User: The target is a glutathione-dependent formaldehyde-activating protein from Hyphomonas, possibly a single domain of it: MAERMKGRCLCGAVQFEGTLKDGDEFGVCHCNTCQHWNGGPGMATEMVSMNISGESHLTWYSSSEWAERGFCAGCGSNLFYRLKENRDLYFVQVGCLDEPGRLTLAEHIFIEEMPGHYDFTGNAPRLTGAEFLARLQGE

The starting binder is a nanobody: EVQLVESGGGLVQAGGSLRLSCAASGSISGVFMVGWYRQAPGKQRVVVASINYRGSLYYSNSVKGRFTISRDNAKNTVYLQMNSLKPEDTAVYYCWLLLRPDEGYWGQGTQVTVSS

Predicted complex (target, then binder):
């Protein structure tokens, strides 16, 4: 049974609630694009059935032909990634959730792009792009 | 450099079926998301179906229940099974692949025409 989760930007002007699509799991993407947007790795979980309040404070940056990234115009909190043509599915930054500790880390992707100055505890799989590709093909 | 080649398009009567294939080749270092878009005459390209890196599936409401995306991991190929086709499904269908969240590629497109 998928659970609802609430979250917000730092200043509270953007608030949201949605259903965790992947249960209580999140992933870490170490790719260069996530590093540039977050100032660190992307730690995100998929959410659907989103209800967002304060949308007048939410800005969408067109990060590519396919995708946009949502942030609060007031405080700058990076909140969302979604496809422009699939606006029902959100990748939500886990740190913006009200109860981020309920989620467990399922895997790291693009581990070869992780800078050497940080690391993570635990034994979640650490996939290179090639290993991630092979897993996608093999699942 | 990534190349995507679609095949399987054609002319079909309403109510019929087609299966599209997309073969991916080149320097594929990862796949964040892969799937199908379509572009009807005079309209913008829109998403039909996709699979992301966690295996999460998406279908647009207009095709849900009629289309199925799948893959053959051994052949680096993604499929779109299109059943119960309607004239409004007439479009050029494009395979697309995101290597990373903001880095992607389009295929050449394959025409699907559904006659009444």
């Amino acid at each position: 049974m998928a659970e609802r989760m609430k979250g917000r930007c730092l200043c509270g002007a953007v608030q949201f609630e949605g259903t965790l699509k992947d249960g209580d799991e999140f992933g870490v993407c170490h790719c260069n694009t996530c590093q540039h947007w977050n100032g660190g790795p992307g730690m995100a979980t998929e959410m659907v059935s989103m209800n967002i309040s304060g949308e007048s404070h939410l800005t969408w940056y067109s990060s590519s032909e396919w995708a946009e990234r949502g942030f609060c115009a007031g405080c700058g909190s990076n909140l969302f990634y979604r496809l422009k043509e699939n606006r029902d599915l959100y990748f939500v930054q886990v740190g913006c959730l009200d109860e981020p500790g309920r989620l467990t880390l399922a895997e790291h992707i693009f581990i070869e792009e992780m800078p050497g100055h940080y690391d993570f505890t635990g034994n979640a799989p650490r996939l290179t792009g090639a290993e991630f590709l092979a897993r996608l093909q093999g699942e | 450099e990534v190349q995507l080649v679609e095949s399987g398009g054609g002319l079909v009567q309403a109510g019929g079926s087609l299966r599209l294939s997309c073969a991916a080749s080149g320097s594929i270092s990862g796949v964040f998301m892969v799937g199908w878009y379509r572009q009807a005459p005079g309209k913008q390209r829109v998403v039909v179906a996709s699979i992301n890196y966690r295996g999460s599936l998406y279908y647009s409401n207009s095709v849900k229940g009629r289309f199925t995306i799948s893959r053959d991991n051994a052949k680096n190929t993604v499929y779109l099974q299109m059943n119960s086709l309607k004239p409004e499904d007439t479009a050029v269908y494009y395979c697309w692949l995101l290597l990373r969240p903001d880095e992607g590629y389009w295929g050449q497109g394959t025409q699907v025409t559904v006659s009444s």

Where do they meet?

Model: All structures and binding effects discussed here are computed, and none is measured. The binder's F32, Y53 and P101 rest on a largely hydrophobic patch that includes the target's C31, Y81, F91 and I109. Charged pairs lie around it: R54 in CDR2 meets the target's D22, E25 and E107, while R100 and D102 in CDR3 meet the target's E113 and R69, respectively.

User: What does R54→H + Y58→N + L99→E do to the nanobody?

Model: This mutant ranks higher and becomes the parent, the design on which further replacements are made. H54 gives up arginine's salt bridges but hydrogen-bonds to target E107. N58 lies against target L89, where tyrosine met target N86, and position 99 only grazes target F110 either way. Binder V47 also gains a backbone hydrogen bond with target E85. No single replacement can be given the credit.

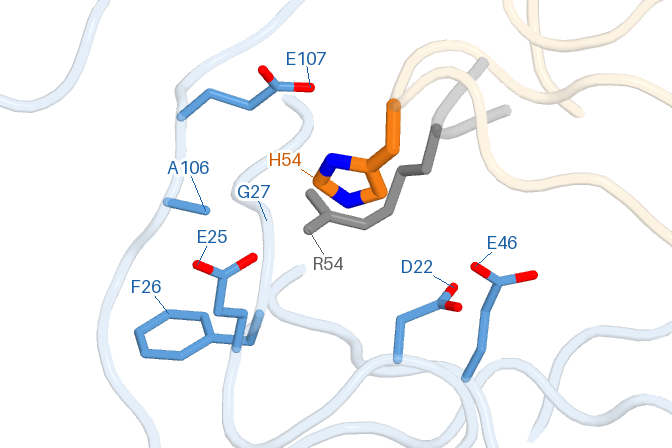
R54→H, with the old side chain in gray, the new one in orange, and target residues including D22, E25 and E107 in blue. These views use one predicted model apiece and draw its polar contacts as dashes; the discussion ignores those that don't recur across predictions.

User: And H54→R + S56→W + N58→T?

Model: It is predicted to weaken binding, so the parent stays. R54 forms a salt bridge with target D22 but lacks histidine's contact with target E107. W56 leans on target K21 and D22 without serine's hydrogen bonds to them, and T58 loses target L89. The backbone bond from binder V47 goes too. These losses may together outweigh the new salt bridge.

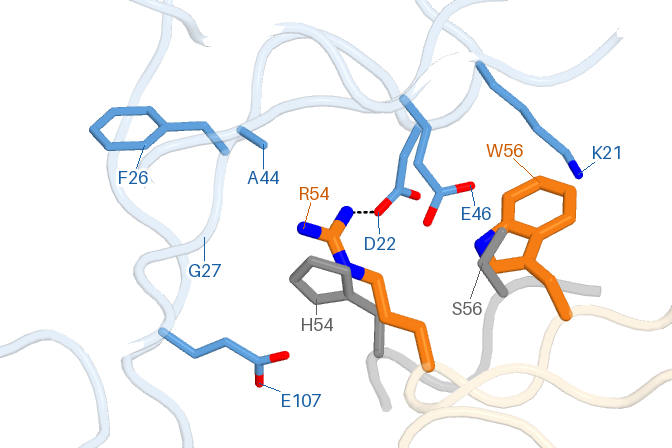
H54→R + S56→W beside target K21, D22 and E107.

User: What about L98→M alone?

Model: The mutant ranks far lower and is dropped. Both side chains sit against target W66. Elsewhere, binder D102 gains a hydrogen bond to target S64, while binder V47 loses its backbone bond and N58 its contact with target L89. Branched leucine may fit the tryptophan better than flexible methionine, but the contacts do not explain so large an effect.

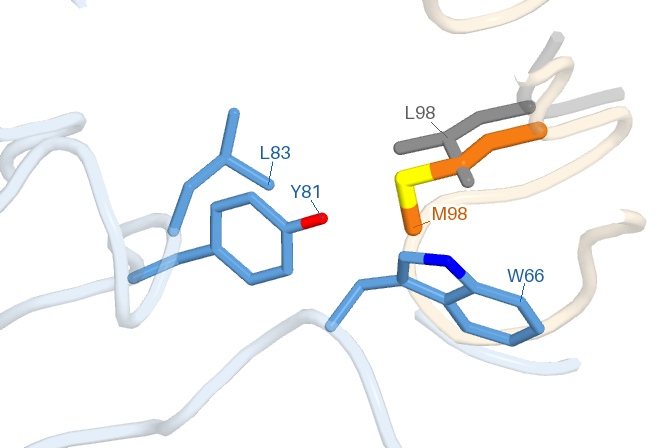
L98→M with target W66, Y81 and L83.

User: How does S56→I + E99→V + P101→V fare?

Model: The combination is predicted to be very harmful. No reliable binding arrangement emerges, so only the parent's contacts offer clues. Isoleucine lacks the hydroxyl of S56, which hydrogen-bonds to target K21 and D22. Valine at 101 removes a ring that nestles against target C31 and Y81 and probably shapes CDR3. E99 has little contact to lose.

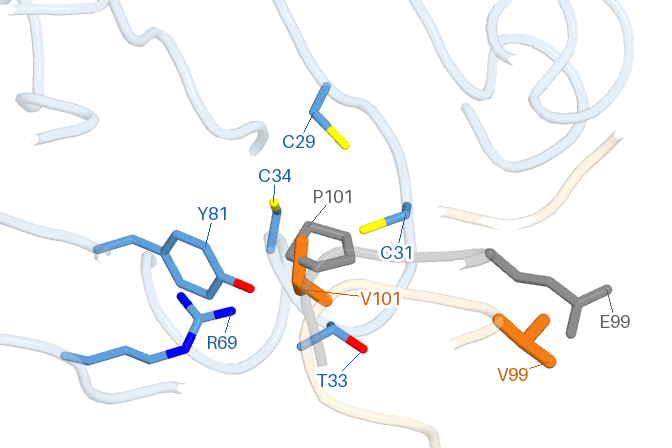
P101→V + E99→V, shown with target C29, C31 and Y81.

User: What happens with I28→D + Y53→V + D102→I?

Model: It ranks far lower, and its position on the target is uncertain. In the parent, Y53 covers target E107 and I109, and D102 has a salt bridge to target R69 and a hydrogen bond to target S63. Valine has less reach than tyrosine, and isoleucine's side chain can make neither polar interaction. Either could matter, as could the new charge at 28, although I28 only brushes target L133.

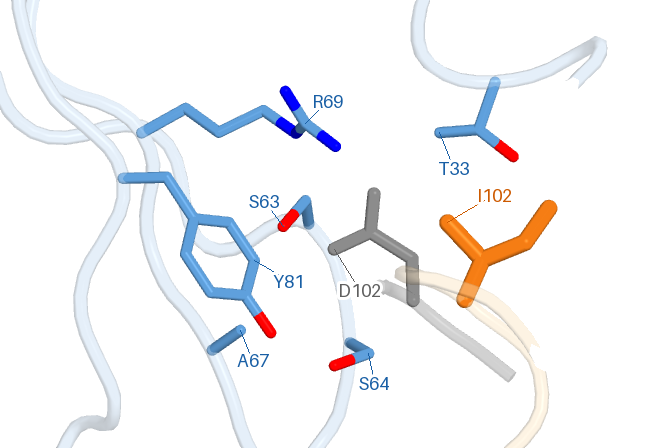
D102→I laid onto the parent's pose, near target T33, S63 and R69.

User: And F32→D?

Model: This replacement is predicted to weaken binding greatly. The parent's F32 lies against target Y81 and F91, whereas the mutant cannot be placed with confidence. A small charged group is costly to bury among aromatic rings, so this position probably needs a large nonpolar side chain.

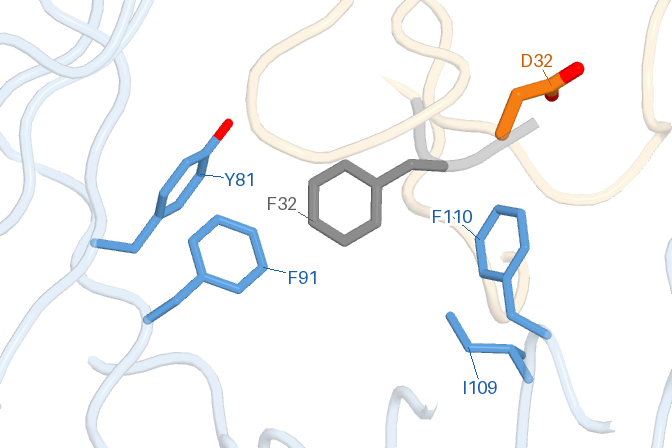
F32→D among target Y81, F91, I109 and F110.

User: What does D102→N do?

Model: It is predicted to be very harmful, and leaves no dependable model of the complex. Asparagine keeps aspartate's size and can still hydrogen-bond, but cannot form the salt bridge with target R69. With nothing else replaced, the negative charge itself appears important.

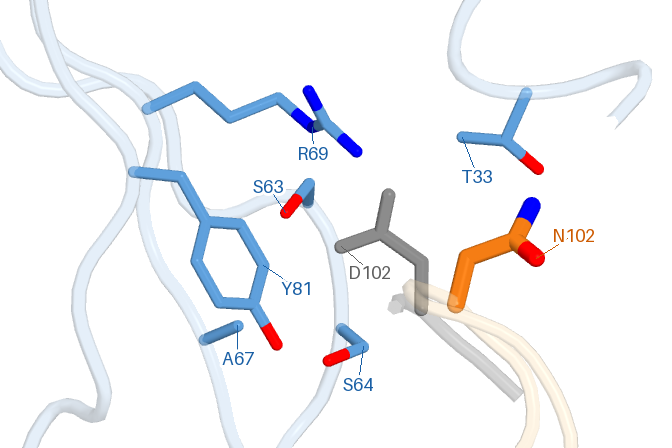
D102→N superimposed on the parent's pose, with target S63, S64 and R69.

User: How about N58→L + W96→Q + P101→Y?

Model: This mutant ranks far lower, so the parent is unchanged. Its contacts cannot be read reliably. In the parent, N58 touches target L89, W96 rests on target L83, and P101 fits against target C31 and Y81. Glutamine removes hydrophobic surface and tyrosine may crowd the proline's niche, but these effects cannot be separated.

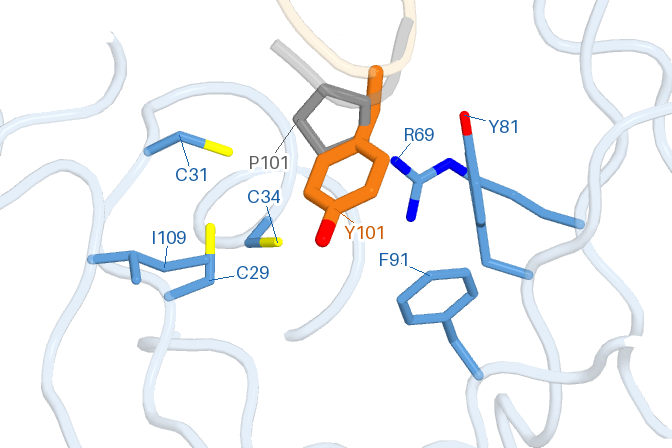
P101→Y with target C31, Y81 and F91.

User: What about N52→S + H54→R + S56→W?

Model: Together they are predicted to strengthen binding greatly, and this mutant is the new parent. S52 keeps asparagine's hydrogen bond to target E46. Where histidine reached only target E107, R54 forms salt bridges with target D22, E25 and E107, despite the target's positive R135 nearby. W56 lies against target K21 and D22 and retains a hydrogen bond to D22. Binder V47 exchanges target E85 for L83.

R54 and W56 also appear in the earlier, lower-ranked mutant that has N52 and T58, so their value seems to depend on their neighbours. The smaller S52 may let them settle, or keeping N58 may be what counts.

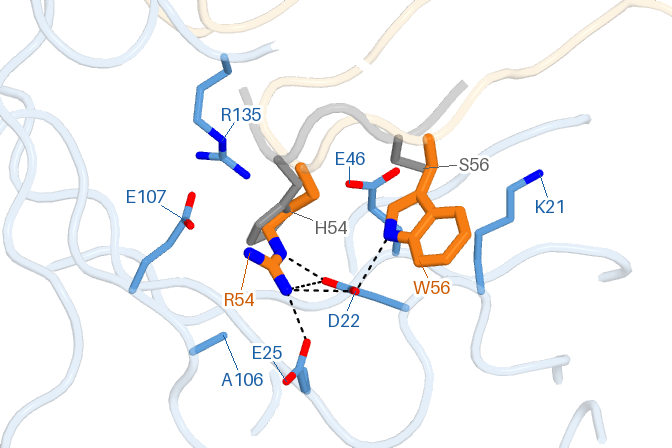
H54→R + S56→W amid target K21, D22, E25, E107 and R135.

User: What comes of I28→S + R54→G + N58→R?

Model: It ranks far lower and is set aside. S28 loses isoleucine's contact with target L133, G54 abandons the salt bridges, and R58 meets target N86 instead of L89. Binder L57 also loses its backbone hydrogen bond to target K21. Leaving the acidic cluster unpaired is a plausible cause, though it is not isolated.

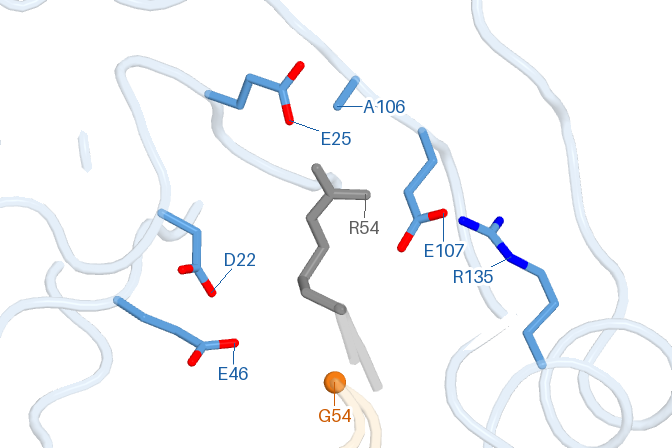
R54→G facing target D22, E25 and E107.

User: And L57→S?

Model: That replacement is predicted to be helpful and joins the parent. Position 57 hydrogen-bonds to target K21 through its backbone with either side chain. The one added contact is a hydrogen bond from binder D102, in another loop, to target T33, so the local contacts leave the gain unexplained.

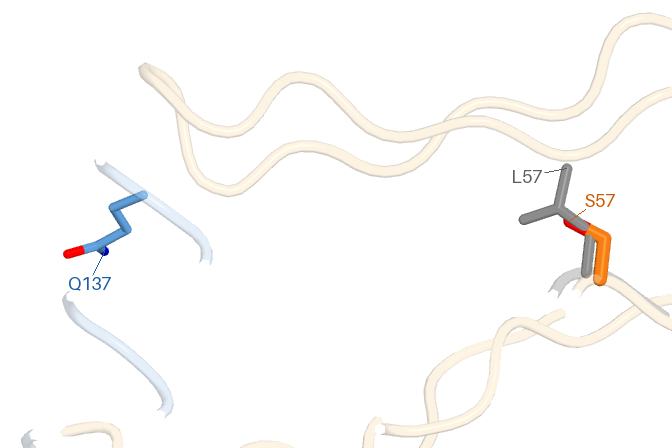
L57→S, with target Q137 drawn.

User: How does G30→D + W56→F + P101→G do?

Model: It ranks far lower and is not kept. Where glycine hardly reached the target, D30 hydrogen-bonds to the backbone of target F110 and G129, but approaches the like-charged target E112. F56 cannot donate tryptophan's hydrogen bond to target D22, and binder R54 loses D22 as well. G101 retains the backbone bond to target Y81 without proline's snug fit against target C29, C31 and Y81. The new CDR1 contacts apparently do not offset the costs.

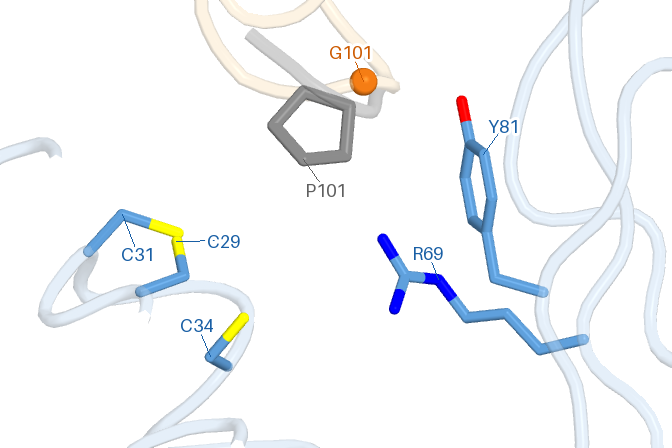
P101→G beside target C29, C31 and Y81.

User: What about R54→K + R100→D + E103→R?

Model: This set is predicted to be very harmful, with no trustworthy placement on the target. The parent's R100 pairs with target E112 and E113, which would probably repel aspartate. Lysine keeps the charge at 54 but lacks arginine's broad hydrogen-bonding head. E103 only skims target W66, so the effect of reversing its charge is unclear.

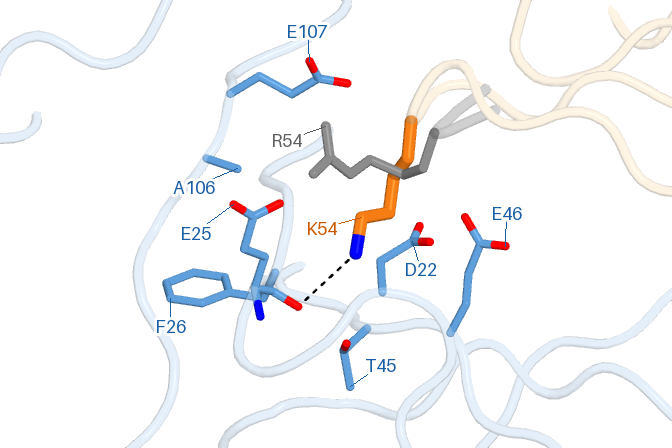
R54→K near target D22, E25, E46 and E107.

User: What does S52→A do?

Model: Binding is predicted to weaken greatly, so serine stays. Alanine touches target F91 but loses the hydrogen bond to target E46, and binder D102 loses its bond to target T33. Asparagine and serine both reach E46, which suggests that position 52 needs a hydrogen-bond donor.

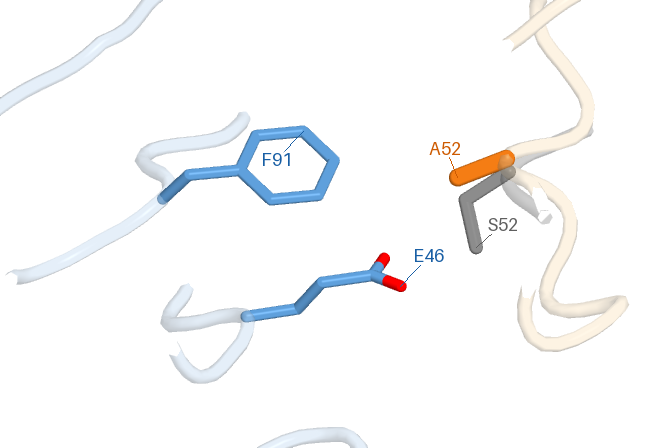
S52→A with target E46 and F91.

User: And R54→S + S57→N + R100→D?

Model: The mutant ranks far lower than the parent. S54 hydrogen-bonds to target E46 and D100 to target T33, but the salt bridges of both arginines are gone. N57 loses the backbone bond to target K21. The new hydrogen bonds seem a poor exchange for charge pairing on these acidic surfaces.

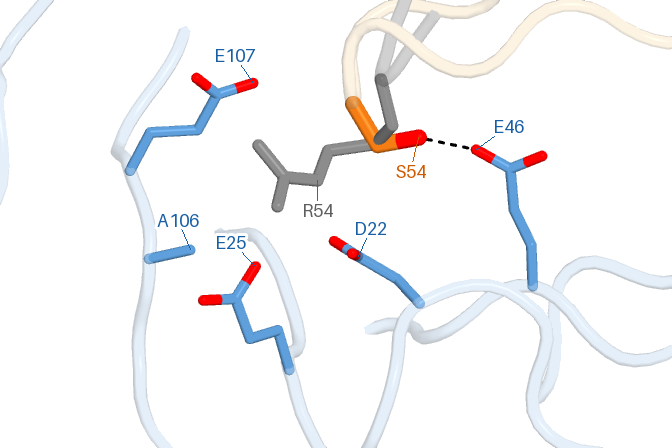
R54→S alongside target D22, E25, E46 and E107.

User: Which design is best overall?

Model: The parent that emerges from L57→S, which ranks far higher than the start and has a confidently predicted interface. It carries N52→S + S56→W + L57→S + Y58→N + L99→E, with arginine restored at 54.

Its sequence is: EVQLVESGGGLVQAGGSLRLSCAASGSISGVFMVGWYRQAPGKQRVVVASISYRGWSNYSNSVKGRFTISRDNAKNTVYLQMNSLKPEDTAVYYCWLLERPDEGYWGQGTQVTVSS

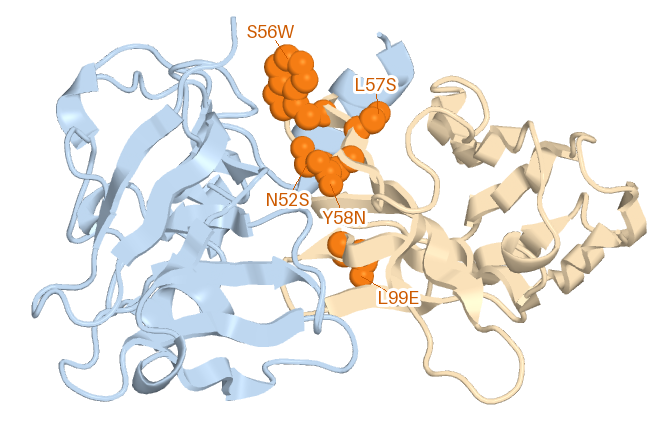
The whole final complex, with the target in pale blue, the binder in pale orange, and side chains that differ from the start as orange spheres.

User: What does this target want from a binder?

Model: The clearest evidence comes from single replacements. The predictions favor an aromatic side chain at binder position 32 against target Y81 and F91, leucine at 98 against target W66, a negative charge at 102 for target R69, and a small hydrogen-bond donor at 52 for target E46. They also prefer serine to leucine at 57, for unclear reasons.

With less certainty, because the evidence comes from combinations, they favor binder P101 against target C31 and Y81, Y53 and W96 on hydrophobic surface, and R100 beside target E112 and E113. In the company of binder S52 and N58, they favor R54 in the target's D22, E25 and E107 cluster and W56 over target K21 and D22.

They argue against putting charge into the aromatic patch, neutralizing binder D102, removing the hydroxyl at 52, or setting acids beside the target's acids. Even a conservative replacement at this interface can carry a large predicted cost.